# Fitting a helical minibinder to a putative hydroxylase

The site on this putative hydroxylase posed a problem of mixed chemistry. Its strands and loops set aromatic and aliphatic side chains among charged groups and exposed backbone, so a partner had to cover nonpolar surface while accommodating polar neighbours.

Target sequence: MDVKTHDVPGTAAFFSEVLGWHFAVDEDDWRRAIKIFADGHQIGGVSDLSSPLYPPGTPAHTAYYLAVDDIDARTEAATAAGAQLVLAPFDAGDLGRIATLIDPVGAAFSLWQTDPSNRWSPAARAPQRMVLACPRPEQARRFYRDMLGTVPSCADFVPVQGTKERAPRWELVVCVDDPEAVAARARDLGHGRPDGQDHVGEQRLTGPDGLTFRIRAGAS

The starting binder, 67 residues in three helices: GITFEEQVEFAQKILKKAKEKAKNSDDEDPEEQLKKDVEEVVDESEEDEDFDKEVFKKILHVMFNFW

Predicted complex (target, then binder):
Amino acid sequence: MDVKTHDVPGTAAFFSEVLGWHFAVDEDDWRRAIKIFADGHQIGGVSDLSSPLYPPGTPAHTAYYLAVDDIDARTEAATAAGAQLVLAPFDAGDLGRIATLIDPVGAAFSLWQTDPSNRWSPAARAPQRMVLACPRPEQARRFYRDMLGTVPSCADFVPVQGTKERAPRWELVVCVDDPEAVAARARDLGHGRPDGQDHVGEQRLTGPDGLTFRIRAGAS
Amino acid sequence: GITFEEQVEFAQKILKKAKEKAKNSDDEDPEEQLKKDVEEVVDESEEDEDFDKEVFKKILHVMFNFW
Repeated sequence: MDVKTHDVPGTAAFFSEVLGWHFAVDEDDWRRAIKIFADGHQIGGVSDLSSPLYPPGTPAHTAYYLAVDDIDARTEAATAAGAQLVLAPFDAGDLGRIATLIDPVGAAFSLWQTDPSNRWSPAARAPQRMVLACPRPEQARRFYRDMLGTVPSCADFVPVQGTKERAPRWELVVCVDDPEAVAARARDLGHGRPDGQDHVGEQRLTGPDGLTFRIRAGAS
Repeated sequence: GITFEEQVEFAQKILKKAKEKAKNSDDEDPEEQLKKDVEEVVDESEEDEDFDKEVFKKILHVMFNFW
């Protein structure tokens, strides 16, 4: 999981209070990257969109990386099925190989091929889920199934009303024990549910810098 | 002209330089070194019709920010 925001301190404070996440600079990482921890397990990192390496106007979002065994074959399958190639597969050094694409419904995603020894893995208690709310969810589901050979087990595809205001985006889904308590804490910090109820019994919340995410009841 | 693969190689060299400099000083900000080197490559390469500075910056962004 890679959370991208212009307001790193505000985002860290919000998710710490609302979800109990812990944000820490990794002093052993030469980049001094900020890592995100839940229940003592690293679940991702934070990217600062205020950096001049980013295009101006990039909105806050959570980047979706799909691990693949053969990035060249997966990229070729994706483009043959109608995806737009943004960055062709390239060697990112110790990180492995990465490609960036836009799917046929307009959502950005990345493919990542890594060395088996370089593994970032979510904790078993908090597997990350992603939702794509888009105009044609069945088309999107078929695209990912055909490109990957299977539908990602932690991805859901849901319909939205056809809006032209922005391209669909992958959104993080967090399983929590008490969604109403989480939503109340978000409201107490001046954030909330301006977008209302989600389509699959999930609540969609907006955090600092306009970053959207969803919560659902966990562990039933 | 400067190909996509050459832009990747430029990005790899810049990143390696920043990593080595960070190893040699705890007070070094790796992102500040990247900014200087990015500006230098862009200034030296922008007259090349095949160089795409936005692609070059995207490559560096992915390499530097991928955890």

All structures and outcomes here were computed predictions, untested by experiment. Each mutant was made from the parent sequence, the best design up to that point, and its swaps were kept only where stated.

## Mutant 1

Phe4→Ile + Gln12→Phe + Leu15→Phe + Asp26→Tyr mainly altered the binder's first helix. Phe4 had rested on target Ala88 and Phe90, Gln12 had hydrogen-bonded to the backbone of target Asp91, and Leu15 had grazed target Trp30. Loop residue Asp26 had no lasting partner.

Once these swaps were made, the binder was predicted to grip far more loosely than its parent. It could not be placed reliably, leaving the cause unresolved.

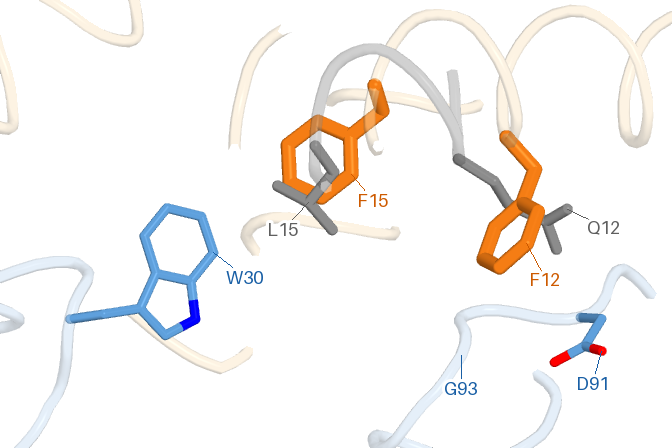
Gln12→Phe and Leu15→Phe overlaid on the parent's pose, with old side chains gray, new ones orange and target Trp30, Asp91 and Gly93 blue. Here and below, any dashes link polar atoms that lie close in one sampled model; the text goes by what most predictions agree on, which may be fewer bonds.

## Mutant 2

Asn65→Tyr replaced a third-helix amide that lay against target Ser47. Predicted affinity was essentially unaltered.

The tyrosine kept that contact, reached target Tyr54 and hydrogen-bonded to target Ser51. These additions may only have repaid the cost of displacing water.

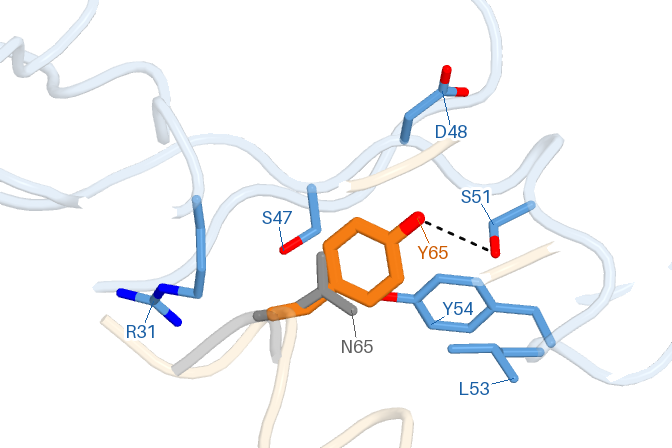
Asn65→Tyr beside target Ser47, Ser51 and Tyr54.

## Mutant 3

Trp67→Gln changed the binder's last residue, which had touched target Asp2, Lys35, Gly45 and Trp120. Modelled engagement intensified greatly, and this mutant became the parent sequence.

Gln67 hydrogen-bonded to target Lys35 and made backbone hydrogen bonds with target Asp2 and Arg125. A compact, neutral amide probably suited these charged surroundings better than a bulky indole.

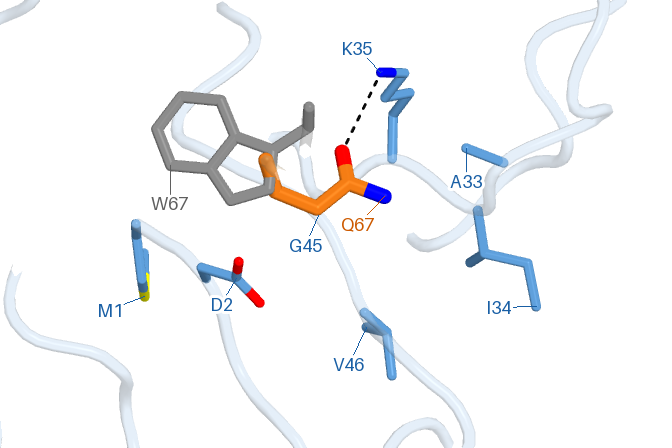
Trp67→Gln among target Asp2, Lys35 and Gly45.

## Mutant 4

Lys19→Gln + Glu31→Val + Val62→Leu + Gln67→Met altered that polar terminus and every helix. Lys19 had touched target Trp30 and paired with target Asp94, Glu31 had hydrogen-bonded to target Ser51, and Val62 had sat on target Phe90 and Ile98.

With these swaps, the binder was expected to hold more loosely. The salt bridge and the Ser51 bond disappeared, Leu62 moved to target Leu87 and Thr100, and Met67 turned toward target Ala92 and Leu95. Lost polar bonds or altered packing could have been responsible.

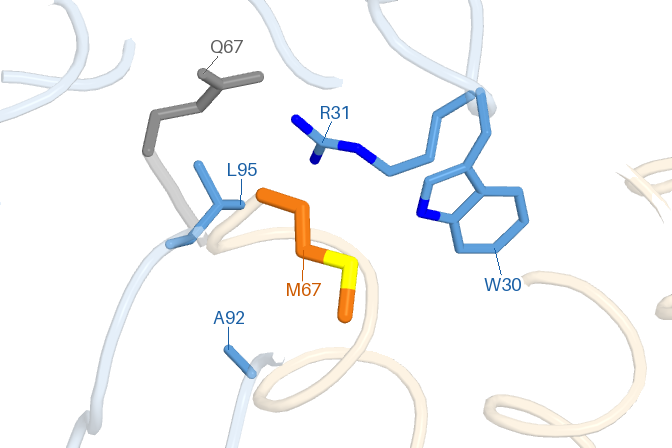
Gln67→Met near target Trp30, Arg31, Ala92 and Leu95, with the parent overlaid on the new pose.

## Mutant 5

Phe4→Tyr + His61→Gln changed a first-helix ring lying on target Ala88 and Phe90, and a third-helix histidine that hydrogen-bonded to target Lys4 and touched target Tyr54. Predicted affinity improved, and both swaps entered the parent sequence.

Tyr4 hydrogen-bonded to the backbone of target Ala88, while Gln61 lay against target Leu53 and Tyr54. Binder Gln67 shifted onto target Trp30 and Arg31. The new hydrogen bond plausibly helped, but neither swap was tested alone.

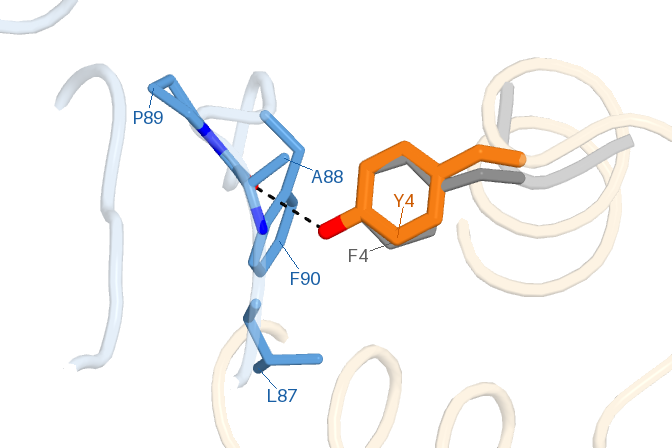
Phe4→Tyr beside target Leu87, Ala88, Pro89 and Phe90.

## Mutant 6

Lys58→Trp + Ile59→Arg replaced third-helix neighbours that touched target Leu87 and Phe90, respectively. Computed engagement faded sharply.

Trp58 spread over target Pro55, Val86 and Leu87, and Arg59 stayed on target Phe90. Holding a charge against this nonpolar patch was probably costly, though the tryptophan may have contributed.

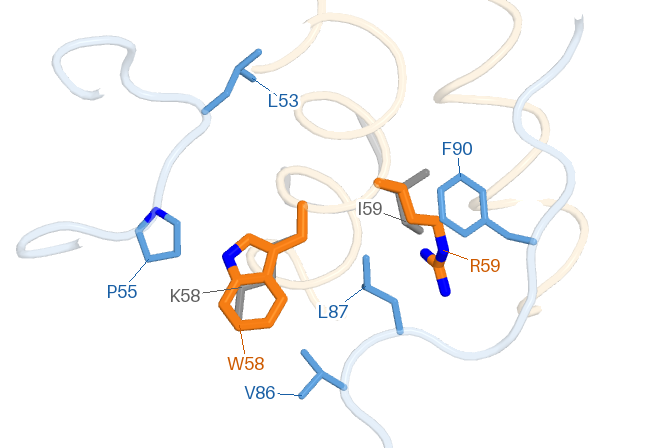
Lys58→Trp and Ile59→Arg with target Pro55, Val86, Leu87 and Phe90.

## Mutant 7

Phe64→Tyr added a hydroxyl to a third-helix ring nestled against target Trp30 and Arg31. After this swap, the binder was predicted to grip about as tightly as its parent.

Both contacts persisted, as did a backbone hydrogen bond to target Arg31, suggesting that the ring did the work and the hydroxyl was merely tolerated.

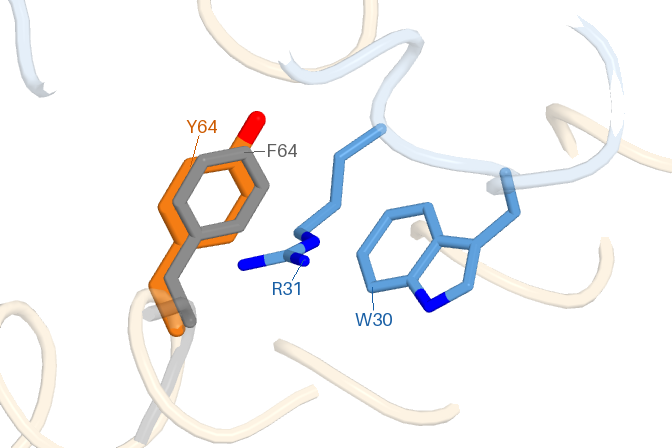
Phe64→Tyr against target Trp30 and Arg31.

## Mutant 8

Glu31→Tyr + Asn65→Gln exchanged two hydrogen-bonding residues. Glu31 had bonded to target Ser51, and Asn65 to target Tyr54 and, through backbone, target Arg31. Computed affinity stayed about the same.

Tyr31 only brushed the target, whereas the longer Gln65 hydrogen-bonded to target Asp2, Lys4 and Tyr65. Gains and losses may have cancelled, or these bonds may have been worth little.

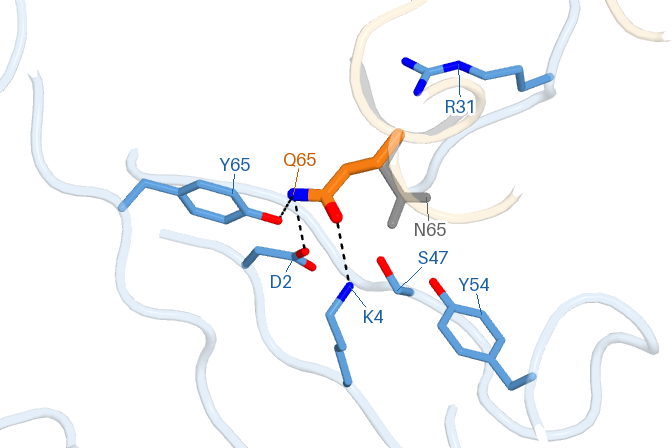
Asn65→Gln among target Asp2, Lys4, Arg31 and Tyr65.

## Mutant 9

Val8→Tyr + Phe64→Asp enlarged a first-helix residue on target Phe90 and replaced the ring on target Trp30 and Arg31 with a carboxylate. Predicted engagement fell steeply.

The binder shifted, bringing Tyr8 to target Ala92 and Gly93 and Asp64 to target Leu53. Binder Ala18 and Pro30 left target Trp30. Crowding at position 8, loss of the ring at 64, or both could explain the displacement.

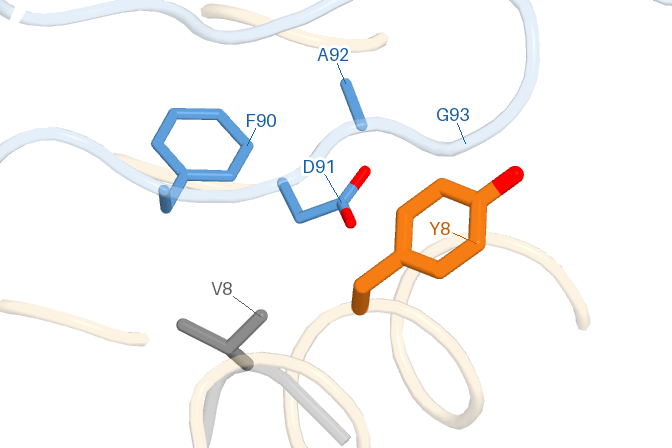
Val8→Tyr near target Phe90, Asp91, Ala92 and Gly93.

## Mutant 10

Lys19→Tyr + Gln67→Lys changed two residues touching target Trp30, with Gln67 also meeting target Arg31. Once both were swapped, the modelled grip was far looser.

Tyr19 lay on those two target residues, while Lys67 relocated toward target Asp2 and Lys35 and hydrogen-bonded to target Val46 and Ser47. These plentiful new contacts did not explain the decline.

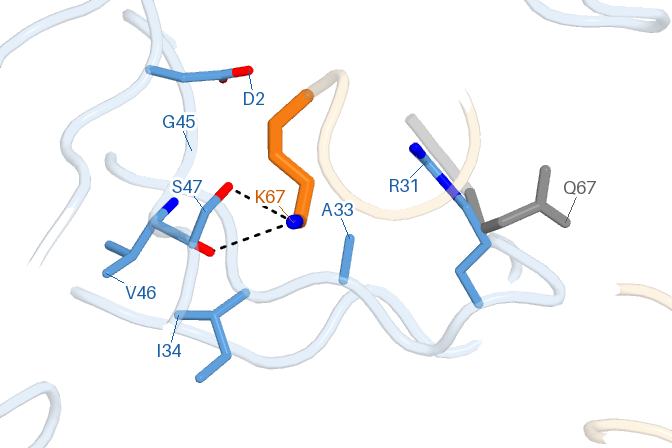
Gln67→Lys near target Asp2, Val46 and Ser47, with the parent overlaid on the new pose.

## Mutant 11

Lys19→Arg + Leu60→Tyr + Val62→Pro + Met63→His centred on the third helix. Lys19 had touched target Trp30, and Leu60 target Leu53. Val62 and Met63 had together covered target Phe90, Ala92 and Ile98.

Predicted affinity was severely compromised, and no dependable binding geometry emerged. Proline, lacking a backbone NH, may have disrupted the helix, although its effect was not isolated.

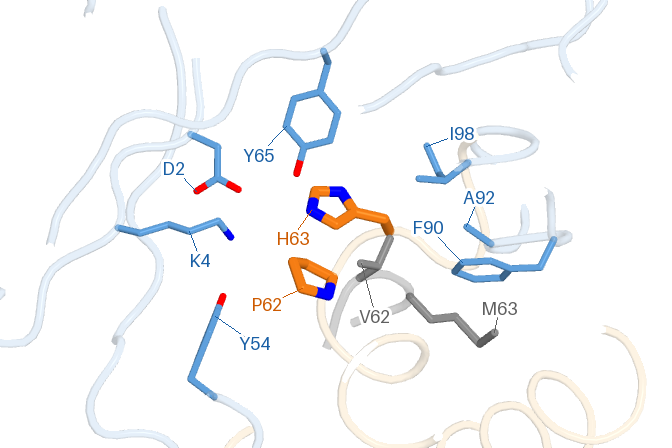
Val62→Pro and Met63→His overlaid on the parent's pose, near target Phe90, Ala92 and Ile98.

## Mutant 12

Ala18→Tyr + Gln61→Trp + Phe64→Trp + Phe66→Tyr enlarged four side chains. Ala18 and Phe64 had touched target Trp30, Gln61 had met target Leu53 and Tyr54, and Phe66 had nested among target Tyr65, Leu95, Ile98 and Trp112.

Engagement was predicted to weaken greatly. Tyr66 hydrogen-bonded to target Tyr65 but lost target Trp112, and binder Leu15 and Pro30 left target Trp30. The combined bulk probably spoiled a close fit.

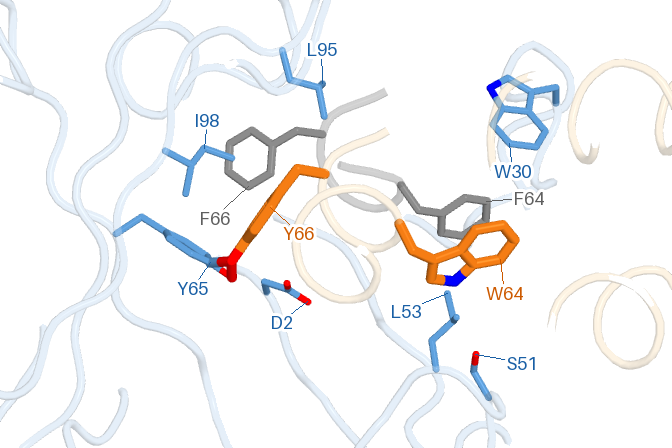
Phe66→Tyr and Phe64→Trp with target Trp30, Leu53, Tyr65, Leu95 and Ile98.

## Mutant 13

Glu31→Ile + Leu34→Ile + Ile59→Leu + Phe64→Tyr altered the second and third helices. Glu31 had bonded to target Ser51, and Leu34 had no regular partner. Ile59 had touched target Phe90, and Phe64 target Trp30 and Arg31.

With these swaps, the binder was expected to grip more tightly, and it became the parent sequence. Ile31 covered target Pro52 and Leu53, Leu59 added target Leu87, and Tyr64 added target Leu53. Ile34 made only glancing contact. Broader nonpolar coverage was the likely cause, and since Phe64→Tyr alone had been neutral, the gain probably required at least one other swap.

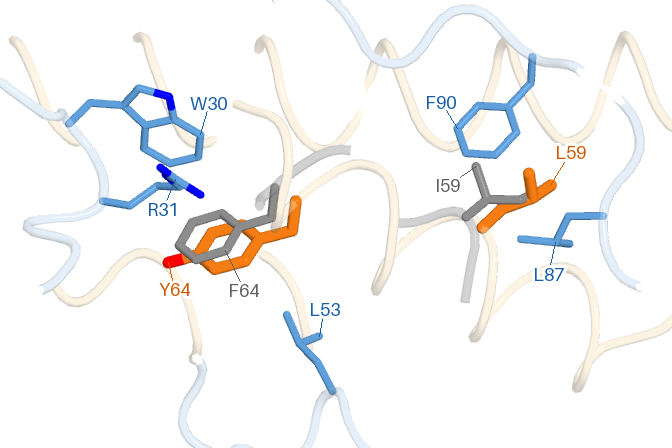
Phe64→Tyr and Ile59→Leu with target Trp30, Arg31, Leu53, Leu87 and Phe90.

## Mutant 14

Leu15→Phe + Val62→Met + Tyr64→His + Phe66→Leu reshaped several nonpolar contacts. Leu15 had skimmed target Trp30, and Val62 had met target Leu87, Phe90 and Ile98. Tyr64 had covered target Trp30, Arg31 and Leu53, while Phe66 had filled the pocket by target Trp112.

Modelled affinity was reduced. Phe15 gained contacts and Leu66 stayed in the pocket, but Met62 touched its neighbours only lightly and His64 kept just its backbone hydrogen bond. Looser third-helix packing probably outweighed the gains.

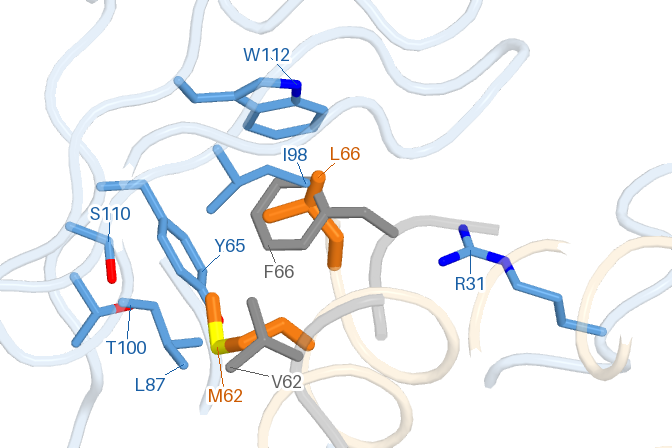
Phe66→Leu and Val62→Met among target Tyr65, Leu87, Ile98 and Trp112.

## Mutant 15

Asn65→Asp put a charge on a residue that had made a backbone hydrogen bond to target Arg31. Predicted engagement remained about steady.

Asp65 kept that bond, hydrogen-bonded to target Tyr54 and formed a salt bridge with target Lys4, but sat close to target Asp2. Repulsion may have offset attraction.

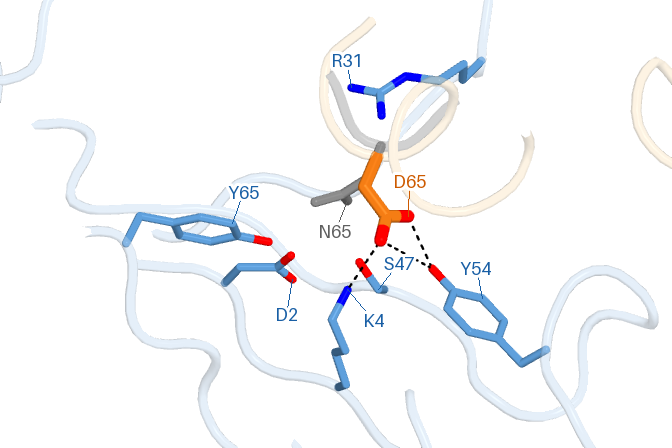
Asn65→Asp among target Asp2, Lys4, Arg31 and Tyr54.

## What the target favored

The best design was mutant 13, predicted to bind far better than the start. It carried Phe4→Tyr + Glu31→Ile + Leu34→Ile + Ile59→Leu + His61→Gln + Phe64→Tyr + Trp67→Gln.

Final sequence: GITYEEQVEFAQKILKKAKEKAKNSDDEDPIEQIKKDVEEVVDESEEDEDFDKEVFKKLLQVMYNFQ

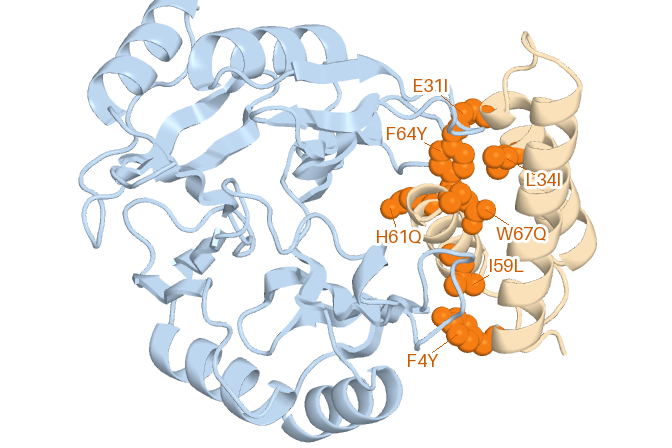
The final complex, with the target pale blue, the binder pale orange and side chains differing from the start as orange spheres.

The predictions favored modest nonpolar side chains at binder positions 8, 59, 62 and 63 around target Phe90, and phenylalanine at 66 among target Tyr65, Leu95, Ile98 and Trp112. Phenylalanine or tyrosine at binder position 64 suited target Trp30 and Arg31. Binder Tyr4, Gln61 and Ile31 were favored within combinations, the first two bonding to target backbone and the last covering target Pro52 and Leu53. The clearest single preference was glutamine over tryptophan at binder position 67, whereas extra polar bonds at 65 brought no evident benefit.

The predictions disfavored binders carrying charge at 59 or 64, proline or longer side chains at 62, or large rings at 8, 18 and 19, although each of these warnings came from swaps made in combination.